The binder in this study covers a largely hydrophobic surface of pyridoxamine 5-phosphate oxidase from Acetobacterium, where short stretches of strand and loop lie beside a methionine-rich helix. The binder is a nanobody, numbered sequentially along its chain rather than by an antibody convention. All structures and effects described here come from computation, not from experiment.

Target sequence: MNEVISYLNECGVFFISTVDGAKPKVRPFGFVMDYEGKLCICTSNKKPFFSQIKSNPSVEICSSKGAKWMRLQGNAVVCTTPESQAKALAVMPMLSGMYSVGDGSFEIIAIEDGIADFNTMTGEHHQVTL

Starting design: QVQLQESGGGLVQAGGSLRLSCAASRSIFSVSDFNWYRQPPGMQRELVATITVKDITTYADSVKGRFTISRDRARNTVYLQMNSLKPEDTGVYYCNAKKLDKDSLLISSYWGQGTQVTVSS

The two are predicted to dock like this:
Amino acid sequence: MNEVISYLNECGVFFISTVDGAKPKVRPFGFVMDYEGKLCICTSNKKPFFSQIKSNPSVEICSSKGAKWMRLQGNAVVCTTPESQAKALAVMPMLSGMYSVGDGSFEIIAIEDGIADFNTMTGEHHQVTL
Amino acid sequence: QVQLQESGGGLVQAGGSLRLSCAASRSIFSVSDFNWYRQPPGMQRELVATITVKDITTYADSVKGRFTISRDRARNTVYLQMNSLKPEDTGVYYCNAKKLDKDSLLISSYWGQGTQVTVSS
């Protein structure tokens, strides 16, 4: 868990893929946190991303820096509560410019059953289970 | 193509005052948090003051009660009013804007070129 979140923060940007019917979709993301032992991201429930994960929770995150890269495959599960929303706002205070606890649109998403594969360009590989 | 332009720096006696200005492009002004940083001679750049998109202000301990950050939405300009200046306040002052992208939640950072402030004894 800590290794995956630390790597995503070190990269600064990561990419989350979703399934939209028969089509893949992907977009950059800049927020991740550890909430109660789970890797969590956040979104608005008005975005296509949210509709996509509600229809099919299968997701993959990819990020790279230098000679190292990582893929995390898992299932996106909504875990929105006043507490998880408050934690996200504490982790990234700038979010409060657009979100608030209980505003009806701010969603916290956990990545469950995650398997992270780390690779180097020299062929080293290891796996972390979330 | 210039996103942020500082002005108002100069030479001032200890105990004096200066007001720094940061003119911002319309495209970033209303959607950004603004920061003033300073770089004292031979030292690393340090945060001095912040004003959020919702006009919440914060200050470094070394300047509290002496400096005031504000914004003028009619002129797309952020100010740093510096009172009771000390030789320790000498440095290059930089305006910084941070914009949160609503979709990706990435933060973009924009910097001005800086304006010199020199406080003599």

The nanobody's CDR3 loop makes most of the initial contacts, reaching from the target's Pro28–Phe31 segment and Lys47 to Met94, Leu95 and Met98 in the helix. CDR1 and CDR2 also touch this helix.

## Variant 1: S104M

With S104M in CDR3, predicted affinity falls sharply. Ser104 rests against the target's Pro28 and shares a backbone hydrogen bond with its Gly30, whereas the methionine variant cannot be placed reliably. Such a close approach of two backbones probably leaves little room for a long side chain.

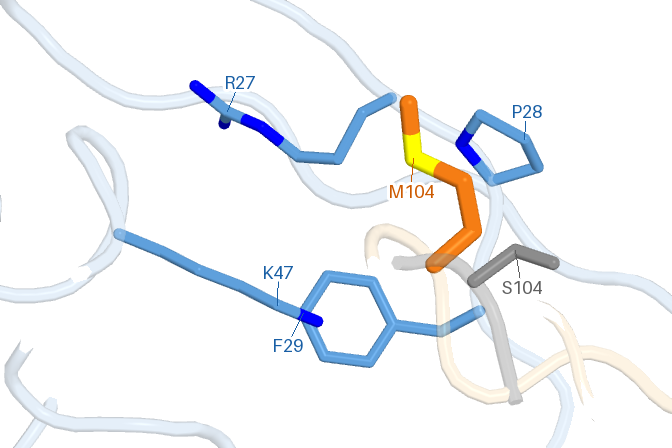
S104M near target Pro28, Phe29 and Lys47, with the old side chain gray, the new one orange and target residues blue. Only one of the repeated predictions is pictured each time, with dashes for its possible hydrogen bonds; the text goes by what most predictions agree on, which may be fewer bonds.

## Variant 2: D103R and S104N

Combining D103R and S104N lowers predicted affinity far below that of the starting design. Asp103 forms a salt bridge and a backbone hydrogen bond with target Lys47, so arginine would set one positive charge beside another. No dependable binding mode emerges, and repulsion, crowding at position 104 or both could be responsible.

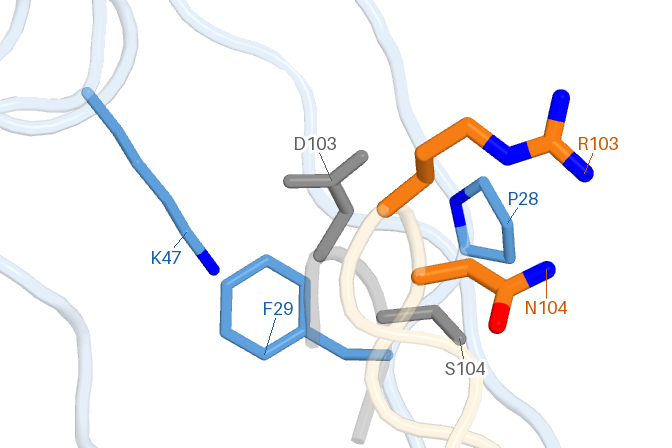
D103R and S104N laid onto the earlier design's pose, with target Pro28, Phe29 and Lys47.

## Variant 3: S32T

Predicted affinity rises with S32T in CDR1, and the substitution is kept. Serine makes no persistent target contact, while threonine, one methyl group larger, grazes the target's Met94. Meanwhile, binder Lys54 and Lys98 lose their packing against target Gly97 and Met94, respectively, so the contacts do not clearly explain the gain.

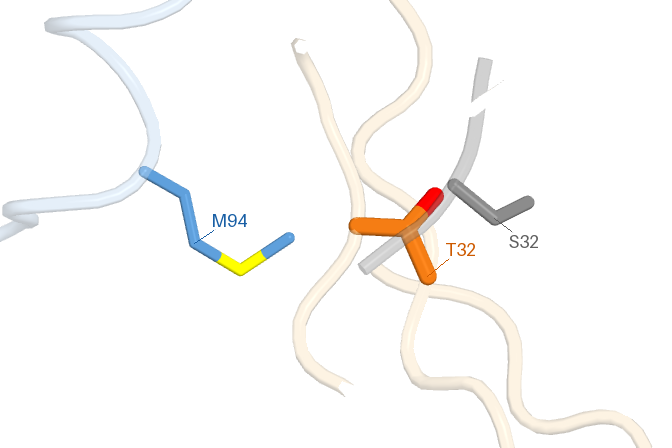
S32T beside target Met94.

## Variant 4: K102I and S104L

K102I with S104L brings a steep fall in predicted affinity from the best design so far. Lys102 lies against target Met98 and hydrogen-bonds through its backbone to target Lys47, but the variant finds no convincing position. Leucine may crowd the site by target Pro28, although its effect cannot be separated from the isoleucine's.

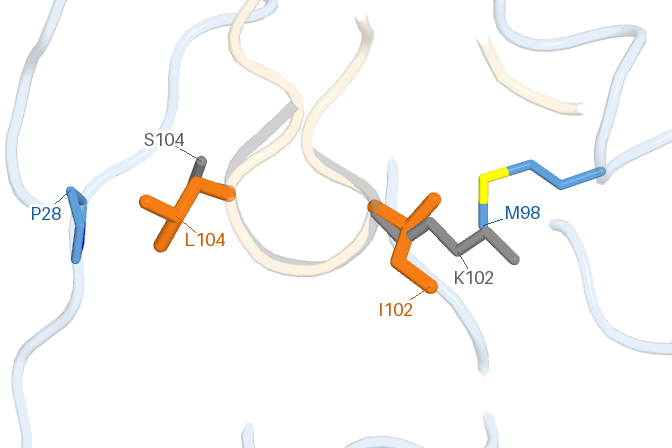
K102I and S104L with target Pro28 and Met98.

## Variant 5: K102H and L105N

When K102H accompanies L105N, predicted affinity drops heavily. Leu105 sits among the target's Phe31, Leu95 and Met98, nonpolar side chains that offer an amide little in exchange for shedding water. That mismatch may be why no reliable complex is modelled, though His102 could contribute.

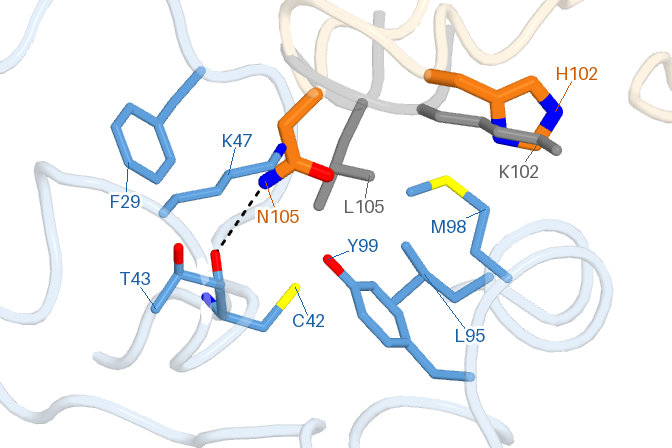
K102H and L105N with target Phe29, Lys47, Leu95 and Met98.

## Variant 6: K99Y and L100M

The CDR3 pair K99Y and L100M raises predicted affinity, and both are carried forward. Met100 meets the same target residues as leucine: Met94, Leu95 and Met98. The binder's new Tyr99 gives up lysine's glancing contact with target Met94, and its Leu105 loses touch with target Met98. Flexible methionine may fit the helix more comfortably, but no new contact accounts for the rise.

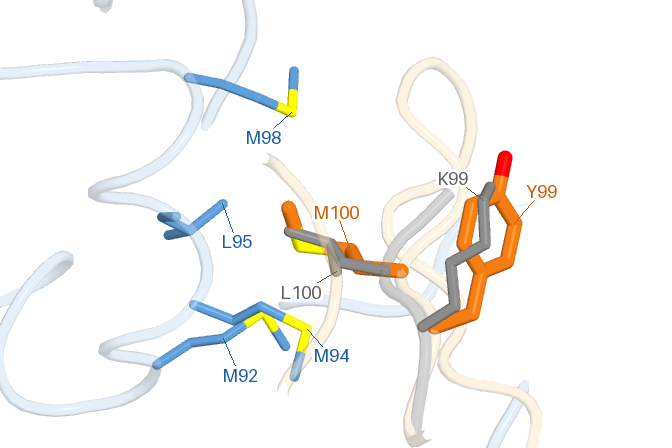
K99Y and L100M with target Met92, Met94, Leu95 and Met98.

## Variant 7: I107N

The single substitution I107N causes a large fall in predicted affinity. Ile107, in CDR3, only brushes target Met92, yet with asparagine the nanobody has no well-defined placement. So light a contact hardly explains the loss; a nonpolar side chain here may also support the loop's shape.

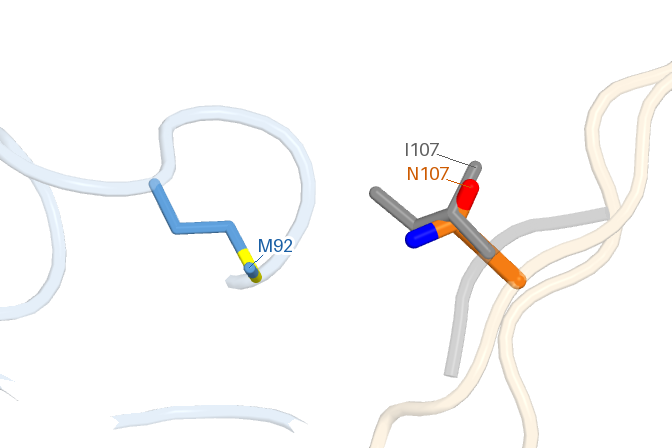
I107N beside target Met92.

## Variant 8: D103E and L105Y

With D103E and L105Y, predicted affinity rises, giving a new best design so far. Tyr105 keeps leucine's contacts with target Phe29, Phe31 and Leu95 and extends to Cys42, Thr43 and Tyr99. It also hydrogen-bonds to the target's Lys47 and Tyr99. Glu103 retains the backbone hydrogen bond to Lys47 but loses the salt bridge. A ring tipped with a hydroxyl suits a hydrophobic site edged by polar groups, making tyrosine the likelier source of the gain, although neither substitution is tested alone.

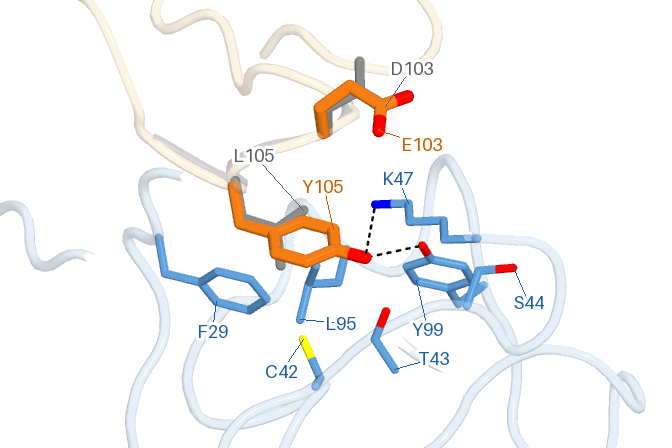
D103E and L105Y with target Phe29, Cys42, Thr43, Lys47, Leu95 and Tyr99.

## Variant 9: S104Y and Y105I

Predicted affinity falls a long way on introducing S104Y and Y105I. Tyr104 preserves serine's contacts and adds target Arg27, so a large residue can be accommodated here. Ile105 touches target Phe31, Met92 and Leu95 but lacks both of tyrosine's hydrogen bonds and much of its packing. Binder Lys102 also loses its bond to target Lys47, and binder Leu106 its contact with target Gly30, suggesting that the loop shifts.

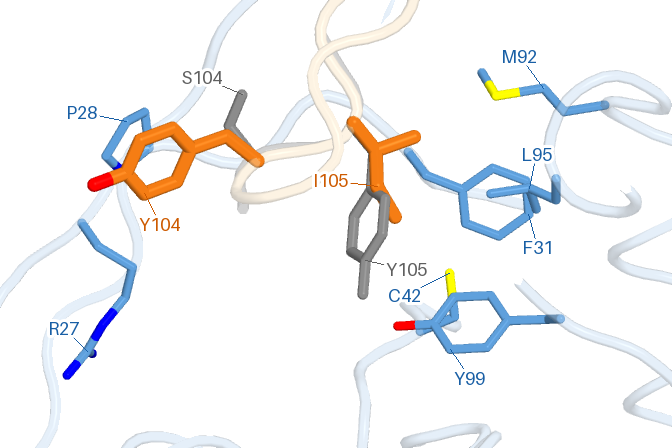
S104Y and Y105I with target Arg27, Pro28, Phe31, Met92 and Leu95.

## Variant 10: S104T and Y105H

Together, S104T and Y105H lower predicted affinity. Thr104 reproduces serine's contacts. His105 still reaches target Cys42, Leu95 and Tyr99 and hydrogen-bonds to the last, but loses Phe29, Phe31, Thr43 and the bond to Lys47. The smaller ring appears to do only part of tyrosine's job.

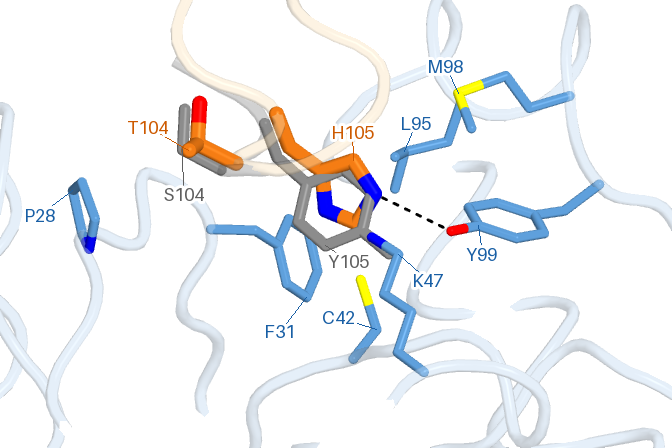
S104T and Y105H with target Pro28, Cys42, Leu95 and Tyr99.

## Variant 11: S104T and Y105L

Pairing S104T with Y105L also makes predicted affinity fall. Threonine again holds serine's contacts, while Leu105 meets only target Phe31 and Leu95 and forms no hydrogen bonds. Hydrophobicity alone seems not to replace tyrosine, though a cost from threonine remains possible in both variants.

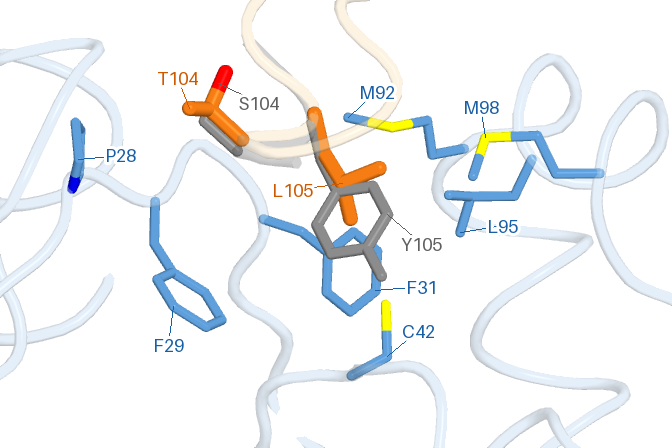
S104T and Y105L with target Pro28, Phe29, Phe31 and Leu95.

## Variant 12: D33S and Y105S

D33S and Y105S send predicted affinity sharply down. Asp33 in CDR1 lies against target Met94, and Tyr105 spans the target's strands and helix. With both shortened to serine, the model settles on no trustworthy arrangement. Emptying the tyrosine site is a plausible cause, but the share of D33S is unknown.

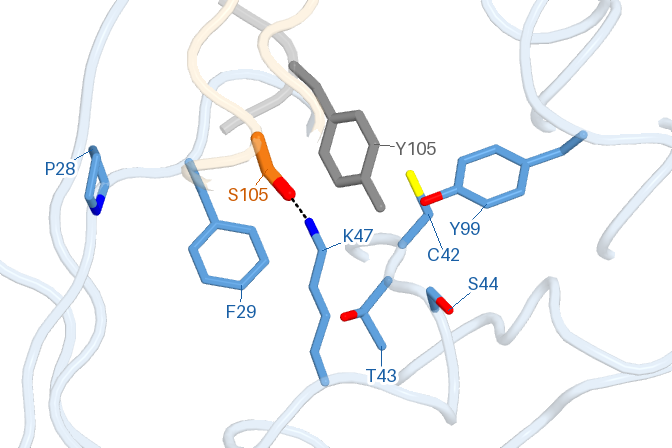
Y105S with target Phe29, Cys42, Thr43, Lys47 and Tyr99.

## Variant 13: I107L

I107L leaves predicted affinity essentially unchanged, and isoleucine stays. Ile107 contacts target Met92 in the best design so far, whereas leucine contacts target Met94. Taken with I107N, this suggests that nonpolar character matters more here than exact branching.

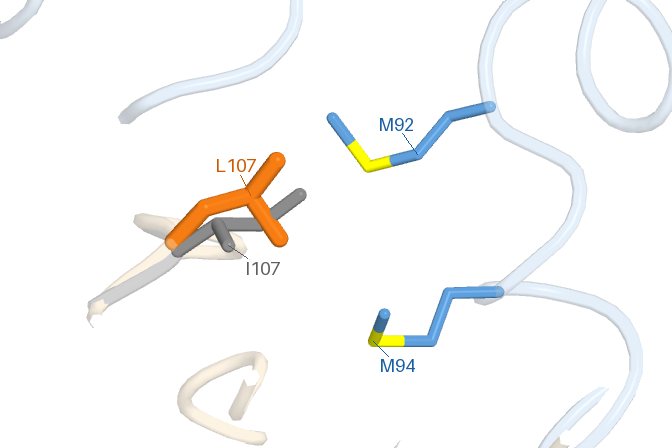
I107L with target Met92 and Met94.

## Variant 14: D33G and M100L

After D33G and M100L, predicted affinity falls steeply. Asp33 and Met100 both lean on target Met94, with Met100 also covering Leu95 and Met98; the variant has no credible docked structure. Because Leu100 made those same contacts in earlier designs, suspicion rests on glycine, which removes a side chain and may loosen CDR1. The pairing leaves this unproven.

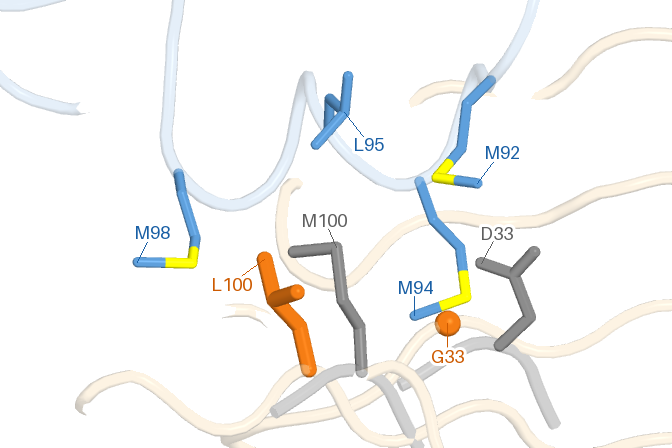
D33G and M100L with target Met92, Met94, Leu95 and Met98.

## Variant 15: S109E

S109E, late in CDR3, raises predicted affinity and is retained. Neither serine nor glutamate makes lasting contact with the target, so the interface offers no direct explanation. An effect on loop conformation or longer-range electrostatics is conceivable.

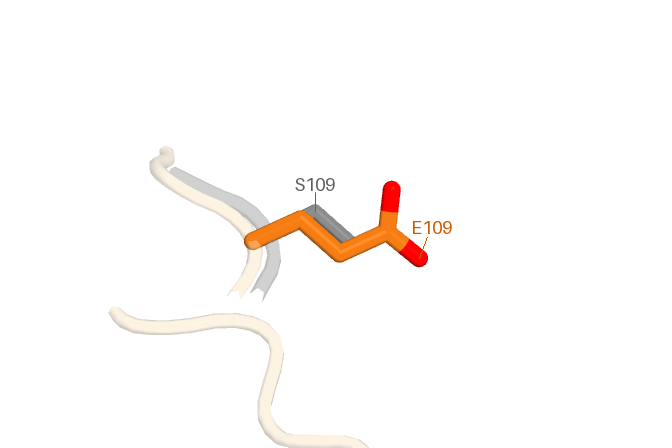
S109E, with no target residue near enough to be drawn.

## The resulting design

The best design overall carries S32T, K99Y, L100M, D103E, L105Y and S109E. Its interface is modelled with confidence, and its predicted affinity is far above that of the starting design.

Final sequence: QVQLQESGGGLVQAGGSLRLSCAASRSIFSVTDFNWYRQPPGMQRELVATITVKDITTYADSVKGRFTISRDRARNTVYLQMNSLKPEDTGVYYCNAKYMDKESYLISEYWGQGTQVTVSS

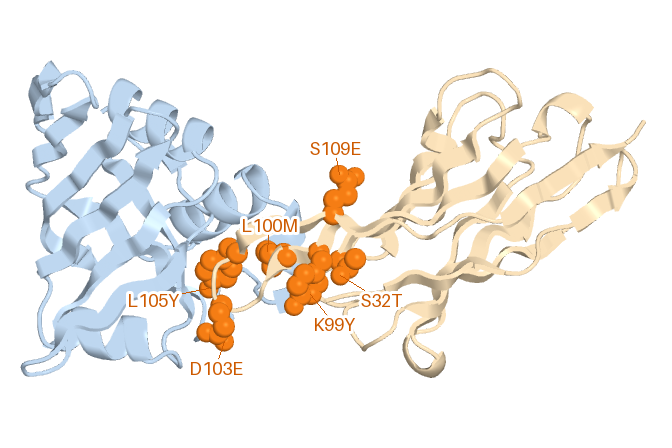
The whole final complex, with the target pale blue, the binder pale orange and side chains that differ from the start as orange spheres.

The predictions favor an interface carried by CDR3, with tyrosine at binder position 105 packing among the target's Phe29, Phe31, Cys42 and Leu95 and hydrogen-bonding to its Lys47 and Tyr99. They favor a small serine at 104, where the backbone pairs with target Gly30, and an acidic residue at 103, which joins Lys102 in offering backbone hydrogen bonds to target Lys47; the salt bridge appears dispensable. Nonpolar side chains complete the surface: binder Met100 on the helix, isoleucine or leucine at 107 beside the target's methionines, and the unvaried Leu106 on target Val13, Phe29 and Gly30. Binder Thr32 and Glu109 help for reasons the contacts leave unclear.

The predictions disfavor methionine at binder position 104 and asparagine at 107. On the weaker evidence of paired substitutions, they also argue against other large residues at 104, a positive charge at 103, smaller replacements for Tyr105, and removal of Asp33 or Lys102.